# Design review: a nanobody against a CheW-like domain-containing protein

The target is a CheW-like domain-containing protein from Deinococci, possibly a single domain of it.

Target sequence: MDAIRGEATVAGRRGVLVADERVGLVWEAAVAVGEFKELVEHCGLGNLLEVSDSSGSYRAMARRWWVLPLGDEMLVRIALERVMAA

Starting nanobody, numbered sequentially along the chain: QVQLQESGGGLVQAGGSLRLSCAASGRTFGINLMGWYRQAPGKERELVATITDGGYAPYADSVRGRFTIARDNAKNTVYLQMNSLNPEDTAVYYCNAFRAYSGTIGFDDYWGQGTQVTVSS

Computed backbone of the complex, before any changes:
């Protein structure tokens, strides 16, 4: 059960945001194999991620991910926690 | 938890070939990527080639067509066949193994000690 929220850019990469009832906000993307390590390290080191979607821009932190190899890409799902307005 | 042992480096004349090997031991289950990076003096470490457990292998543009990466999952070993070597390929070559854990935010990034490749003109 998930509600697709639409296209979103996270850390400069295009993907889709999904509102998952159990996990919360999840970003799904297909990432080239050659870029996968850099993305995972960036997120896993706790960097704030710039998120841009149809409602605007905000920052978030990665909390969990799931990875599935798919040919020349890695399908990633990244659970995000928003860092709301200061 | 993972040890990487490189071998196969050395001195070779331009136009020659070398085959690098990297054997992984320890907790090797779930390694997503194995591959090779290189670092020449005064330069940043750069990706040469990486390979998934399913066999897909992207290459740096500078080595495409000359280098071939292969992975033997049963032996937890990755190989780099380097053909048509030129002096610009001179560098320390490092084996890398990378694992991202699903369901958490964890990853492991393992590196070998490096093996010198020197290509003389």
């Amino acid at each position: 059960m998930d509600a697709i929220r639409g296209e979103a850019t996270v850390a400069g990469r295009r993907g889709v945001l999904v509102a998952d009832e159990r996990v919360g906000l999840v970003w799904e993307a297909a990432v080239a194999v050659g870029e996968f390590k850099e993305l995972v390290e960036h997120c896993g080191l706790g960097n704030l991620l710039e998120v841009s979607d149809s409602s605007g821009s905000y920052r978030a932190m990665a909390r969990r991910w799931w990875v599935l190899p798919l040919g020349d890409e890695m399908l990633v799902r990244i659970a995000l926690e928003r860092v709301m307005a200061a | 938890q993972v040890q990487l042992q490189e071998s196969g480096g050395g001195l070779v004349q331009a136009g020659g070939s070398l085959r690098l090997s990297c054997a992984a031991s320890g907790r090797t289950f779930g390694i997503n990527l194995m591959g090779w990076y290189r670092q020449a003096p005064g330069k940043e470490r750069e990706l040469v080639a990486t390979i998934t457990d399913g066999g897909y292998a992207p290459y740096a543009d500078s080595v495409r067509g000359r280098f071939t990466i292969a992975r033997d999952n049963a032996k937890n070993t990755v190989y780099l066949q380097m053909n048509s070597l030129n002096p610009e390929d001179t560098a320390v070559y490092y084996c890398n193994a990378f694992r991202a854990y699903s369901g958490t935010i964890g990853f492991d990034d393992y590196w070998g000690q490096g093996t010198q490749v020197t290509v003389s003109s």

All structures and outcomes here are computed predictions about the interface, not measurements.

## Trial 1: p.Gly106Ser and p.Phe107Tyr

Under p.Gly106Ser and p.Phe107Tyr, both in the binder's CDR3, predicted binding is better. Ser106, like the glycine, only grazes target Trp65. Tyr107 keeps the phenylalanine's packing against target Val40, Glu41 and Trp65 but gives up Gly44 and Leu45. These contacts do not explain the gain, and neither mutation can be credited alone. Both enter the running best.

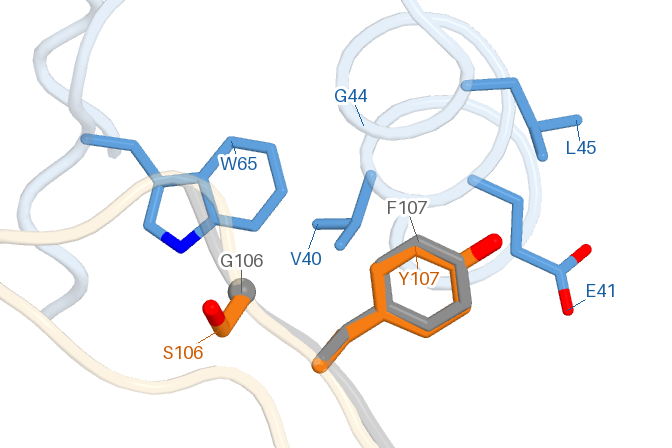
Mutations p.Gly106Ser and p.Phe107Tyr, with old side chains gray, new ones orange, and target Val40, Glu41, Gly44, Leu45 and Trp65 blue. Each close-up shows one of several predicted models, with close polar atoms joined by dashes; the text goes by what most predictions agree on, which may be fewer bonds.

## Trial 2: p.Asp109Tyr

The predicted binding outlook for p.Asp109Tyr is strongly negative. In the running best, CDR3 Asp109 forms a salt bridge with target Lys37, although it also lies near the like-charged Glu41. The tyrosine variant cannot be placed confidently on the target, suggesting that the salt bridge outweighs the repulsion or that the ring does not fit. Asp109 stays.

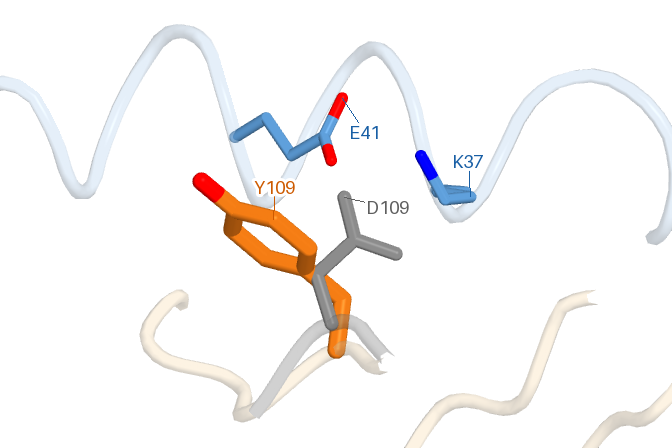
Mutation p.Asp109Tyr, overlaid on the earlier pose, with target Lys37 and Glu41.

## Trial 3: p.Phe98Leu

In the presence of p.Phe98Leu, modelled binding appears greatly diminished. CDR3 Phe98 lies against a target helix, touching Phe36, Lys37, Val40 and Glu41, whereas leucine yields no reliable complex. Leucine is also hydrophobic, but probably cannot cover this surface as a broad, flat ring does. The mutation is dropped.

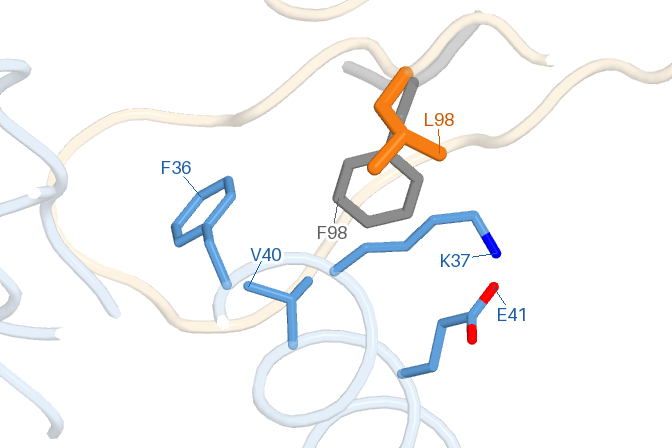
Mutation p.Phe98Leu, overlaid on the earlier pose, with target Phe36, Lys37, Val40 and Glu41.

## Trial 4: p.Ile105Glu

Under p.Ile105Glu, predicted binding is far worse. CDR3 Ile105 rests against Ala62, Arg63 and Trp65 on a target strand, and with glutamate the binder's placement becomes uncertain. Target Arg63 might seem a partner for an acid, but the cost of partly burying a charge plausibly dominates. Ile105 is retained.

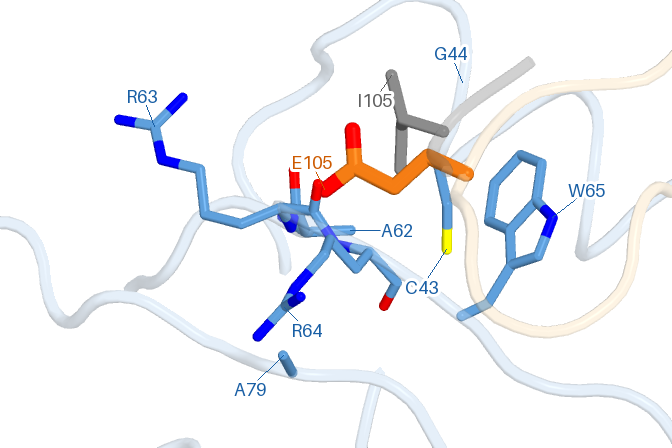
Mutation p.Ile105Glu on the earlier pose, among target residues including Ala62, Arg63 and Trp65.

## Trial 5: p.Leu33Ala and p.Thr104Asn

For p.Leu33Ala with p.Thr104Asn, the computed binding outlook is strongly negative. CDR1 Leu33 lightly touches target Val33 and Phe36, while CDR3 Thr104 pairs backbone to backbone with target Trp65. No dependable pose emerges for the variant. Alanine may remove hydrophobic support, or asparagine may hold an extended backbone less well than β-branched threonine. The effects cannot be separated, and neither mutation is kept.

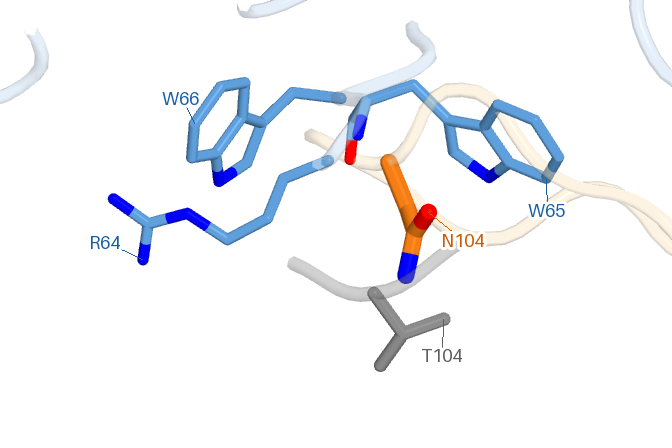
Mutation p.Thr104Asn on the earlier pose, beside target Arg64, Trp65 and Trp66.

## Trial 6: p.Phe98Met and p.Ile105Leu

With p.Phe98Met and p.Ile105Leu present, predicted binding appears sharply reduced. The original CDR3 residues cover the target helix around Phe36 and Val40 and the strand around Ala62 and Trp65, respectively. Both replacements are hydrophobic, yet the complex is no longer modelled with confidence, so shape probably matters at one or both sites. The running best is unchanged.

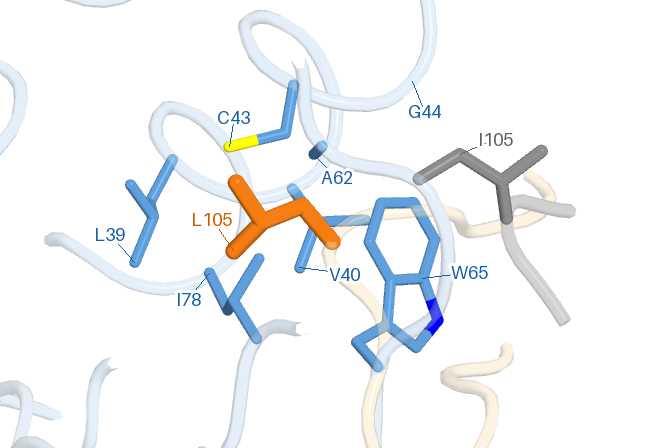
Mutation p.Ile105Leu on the earlier pose, with target residues including Val40, Gly44, Ala62 and Trp65.

## Trial 7: p.Tyr56Arg

Under p.Tyr56Arg, binding is predicted to be far worse. CDR2 Tyr56 sits against target Val33 and the loop residues Gly71 and Asp72. Arginine could in principle pair with that aspartate, but the variant finds no convincing binding mode. Ring packing seems more valuable here than a complementary charge, and Tyr56 stays.

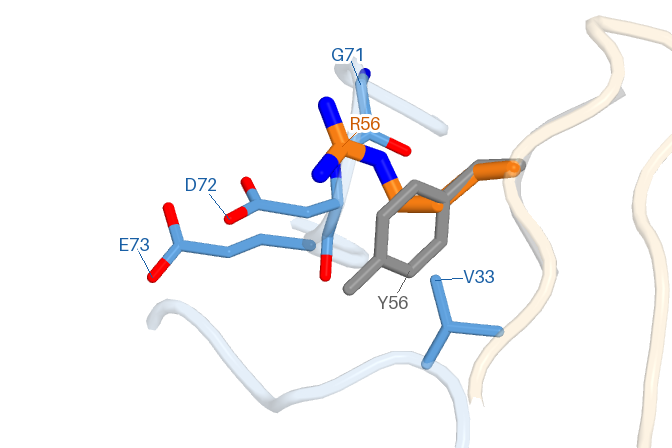
Mutation p.Tyr56Arg on the earlier pose, with target Val33, Gly71, Asp72 and Glu73.

## Trial 8: p.Thr52Met and p.Tyr107Val

The modelled binding outlook for p.Thr52Met with p.Tyr107Val is strongly negative. CDR2 Thr52 contacts target Val33, and CDR3 Tyr107 spans target Val40, Glu41 and Trp65. The variant's pose is too uncertain to assign new contacts. Methionine may crowd its site, valine may be too short to bridge helix and strand, or both. The pair is discarded.

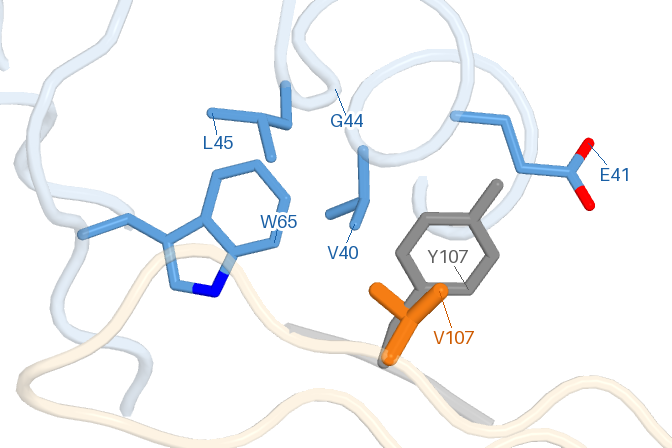
Mutation p.Tyr107Val with target Val40, Glu41, Gly44, Leu45 and Trp65.

## Trial 9: p.Ile105Tyr

In the presence of p.Ile105Tyr, computed binding appears greatly diminished. The isoleucine's packing against target Ala62, Arg63 and Trp65 gives way to an unreliable pose. Taken with the glutamate result, this suggests a site suited to a compact nonpolar side chain, with little tolerance for bulk or charge. The binder keeps Ile105.

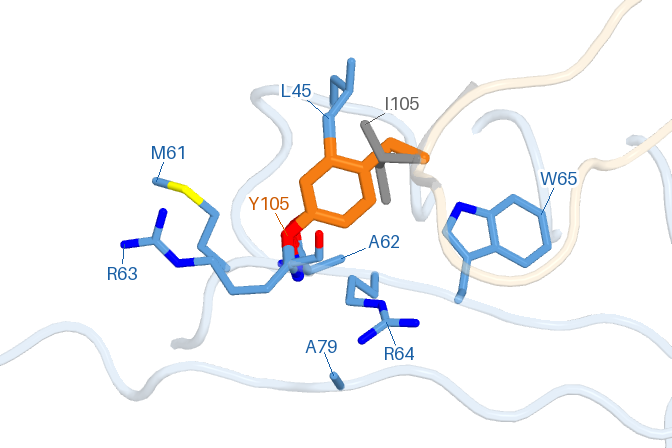
Mutation p.Ile105Tyr among target residues including Leu45, Ala62, Arg63 and Trp65.

## Trial 10: p.Asn32Lys

Under p.Asn32Lys, expected binding is far worse. CDR1 Asn32 leans on target Phe36, and the lysine variant has no well-defined position on the target. Lysine can interact favorably with aromatic rings, but its length or charge appears unsuited to this spot. The mutation is not carried forward.

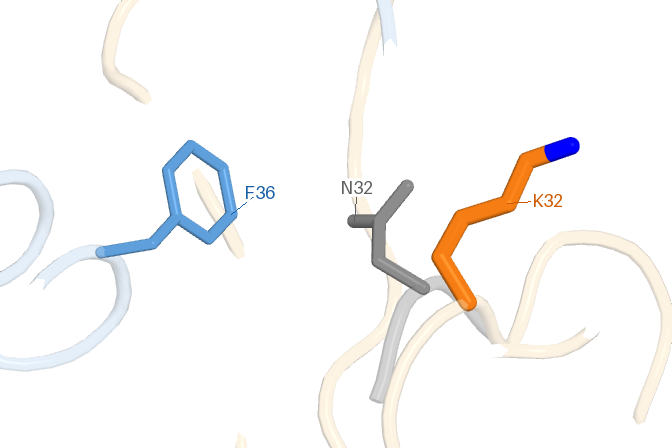
Mutation p.Asn32Lys, overlaid on the earlier pose, beside target Phe36.

## Trial 11: p.Phe98Tyr

For p.Phe98Tyr, the predicted binding outlook is strongly negative. One hydroxyl added to the ring that covers target Phe36, Lys37, Val40 and Glu41 is enough to remove confidence in the complex. That hydroxyl may lack room or a hydrogen-bond partner. Since leucine also fares badly, the site seems closely matched to phenylalanine, which stays.

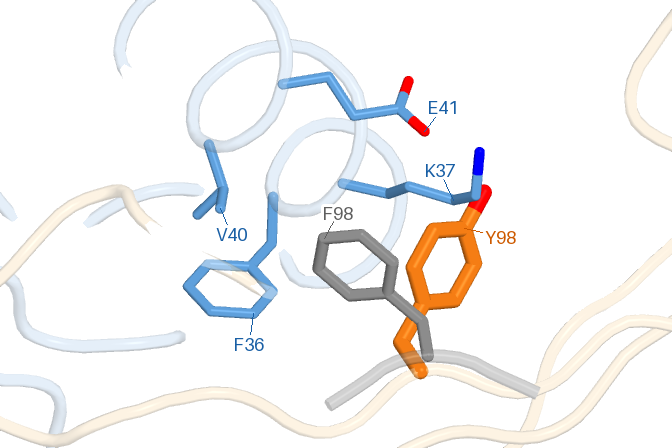
Mutation p.Phe98Tyr on the earlier pose, with target Phe36, Lys37, Val40 and Glu41.

## Trial 12: p.Ser106Phe

With p.Ser106Phe present, modelled binding appears much weaker. CDR3 Ser106 only brushes target Trp65, and phenylalanine produces no trustworthy pose. So slight a contact does not explain the loss, though a large ring might disturb the loop between binder Ile105 and Tyr107. The running best keeps serine.

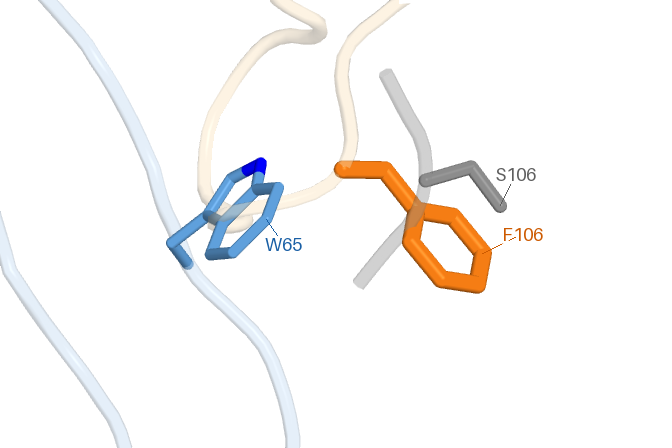
Mutation p.Ser106Phe, overlaid on the earlier pose, beside target Trp65.

## Trial 13: p.Asn32Arg and p.Tyr107Glu

Under p.Asn32Arg and p.Tyr107Glu, predicted binding is far worse. Binder Asn32 meets target Phe36, and binder Tyr107 meets target Val40, Glu41 and Trp65, but the variant cannot be positioned reliably. Arginine may share lysine's difficulty at position 32, while glutamate removes a ring and could repel target Glu41. Either could be responsible, and both are dropped.

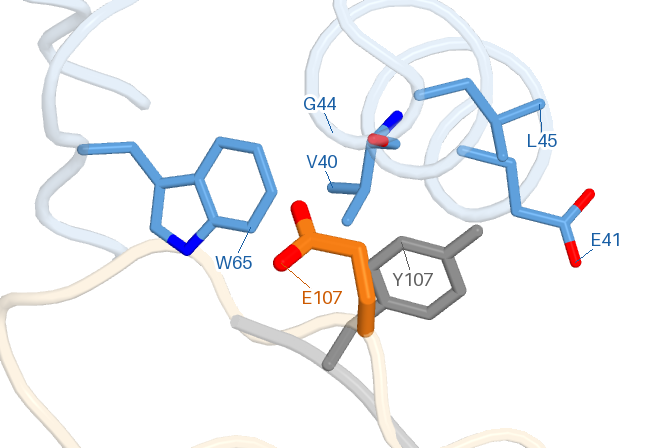
Mutation p.Tyr107Glu on the earlier pose, with target Val40, Glu41, Gly44, Leu45 and Trp65.

## Trial 14: p.Tyr101Trp

The computed binding outlook for p.Tyr101Trp is roughly neutral. Old and new CDR3 residues alike hydrogen-bond to target Trp65 through their backbone, which probably explains why exchanging one aromatic side chain for another matters little. The running best retains Tyr101.

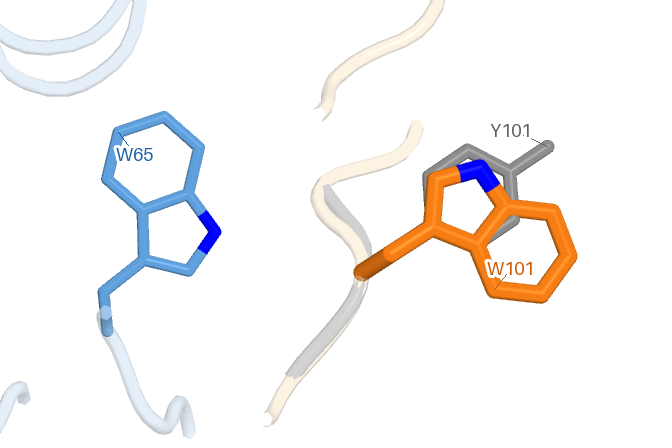
Mutation p.Tyr101Trp beside target Trp65.

## Trial 15: p.Ser102Gln

In the presence of p.Ser102Gln, predicted binding appears enhanced. CDR3 Ser102 touches target Trp66 and hydrogen-bonds to the backbone of Val67. Glutamine keeps the bond and loses the Trp66 contact. Elsewhere, binder Ala100 gains packing against target Trp65, and binder Ile105 against target Arg64. The longer polar side chain may let the loop settle more closely along the strand while still reaching its partner. Gln102 joins the running best.

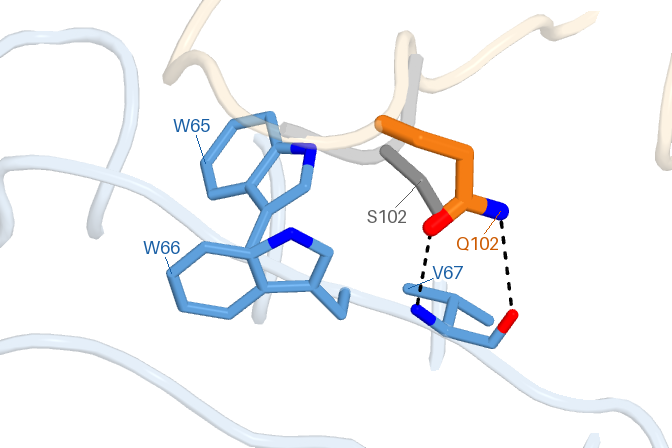
Mutation p.Ser102Gln with target Trp65, Trp66 and Val67.

## Trial 16: p.Ala100Val

Under p.Ala100Val, modelled binding is better. CDR3 Ala100 contacts target Phe36, Val40 and Trp65. Valine keeps these and also reaches Val67, plausibly filling spare hydrophobic space between helix and strand.

The surrounding loop adjusts. Binder Gly103 and Ser106 gain backbone hydrogen bonds to target Arg64 and Trp65, respectively, and binder Ile105 trades target Arg64 for Leu45. Packing is lost between binder Phe98 and target Glu41, and between binder Tyr107 and target Gly44, a contact that comes and goes. Val100 is carried forward.

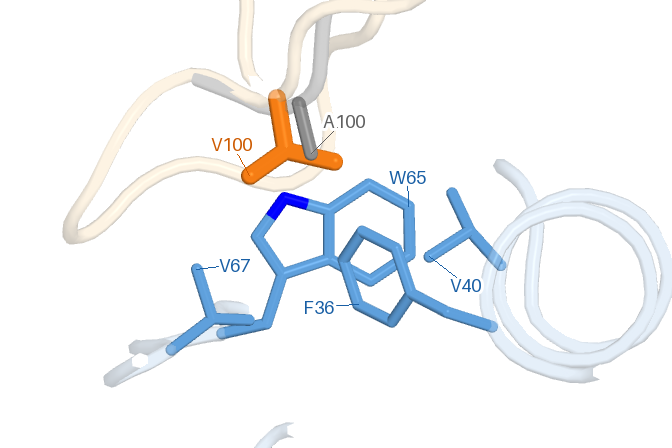
Mutation p.Ala100Val with target Phe36, Val40, Trp65 and Val67.

## Trial 17: p.Leu33Ser and p.Thr104Ile

For p.Leu33Ser with p.Thr104Ile, the predicted binding outlook is strongly negative. In the running best, Leu33 rests on target Phe36 and Thr104 makes backbone hydrogen bonds with target Trp65. The variant gives no credible complex. Isoleucine preserves β-branching but lacks the hydroxyl, while serine removes a hydrophobic contact. As in trial 5, the two positions change together, so the cause is unresolved. Neither mutation is kept.

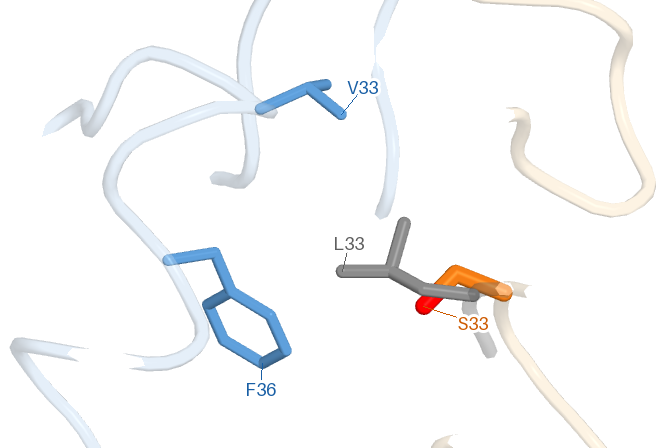
Mutation p.Leu33Ser on the earlier pose, with target Val33 and Phe36.

## Trial 18: p.Asn32Thr

In the presence of p.Asn32Thr, computed binding appears essentially unaffected. Binder Asn32 now only skims target Val67, and threonine makes similarly faint contact with target Phe36 and Met74. Target Trp65 loses its packing with binder Val100 and its hydrogen bond with binder Ser106, at no evident net cost. A small neutral residue seems acceptable at position 32, but the running best keeps asparagine.

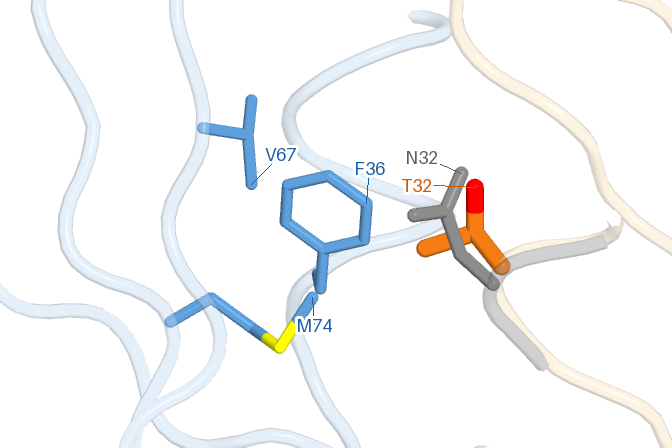
Mutation p.Asn32Thr with target Phe36, Val67 and Met74.

## The final design and what the target wants

The overall best design comes from trial 16 and carries p.Ala100Val, p.Ser102Gln, p.Gly106Ser and p.Phe107Tyr. Its predicted binding is far better than the starting nanobody's, and its interface is modelled with confidence.

Final sequence: QVQLQESGGGLVQAGGSLRLSCAASGRTFGINLMGWYRQAPGKERELVATITDGGYAPYADSVRGRFTIARDNAKNTVYLQMNSLNPEDTAVYYCNAFRVYQGTISYDDYWGQGTQVTVSS

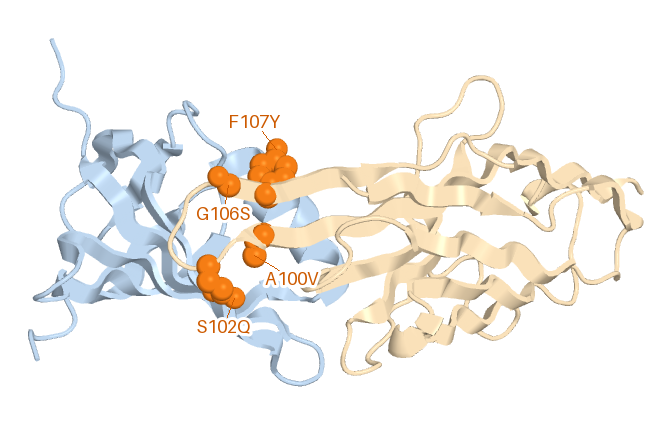
The final complex, with the target pale blue, the binder pale orange and the side chains that differ from the start as orange spheres.

The predictions favor a CDR3 that fits closely between the target helix bearing Phe36 and Val40 and the strand around Trp65. On the binder, that means phenylalanine at 98, valine at 100, isoleucine at 105 and probably an aromatic ring at 107. The backbone of binder residues 101, 103, 104 and 106 hydrogen-bonds to the strand, and glutamine is preferred to serine at 102 for a side chain bonding to the target's Val67 backbone.

Around this core, the predictions favor keeping binder Tyr56 against target Val33, Gly71 and Asp72, and binder Asp109 paired with target Lys37. Binder Leu33, Thr52 and Thr104 are prudent to retain, although none is tested alone. Binder position 101 accepts tyrosine or tryptophan, and position 32 accepts asparagine or threonine.

The binder changes that the predictions disfavor are long positive side chains at 32 or 56, an acid at 105, large rings at 105, 106 or 109, and even conservative replacements for Phe98. This surface appears to reward modest additions that preserve the core packing and the hydrogen bonds along the strand.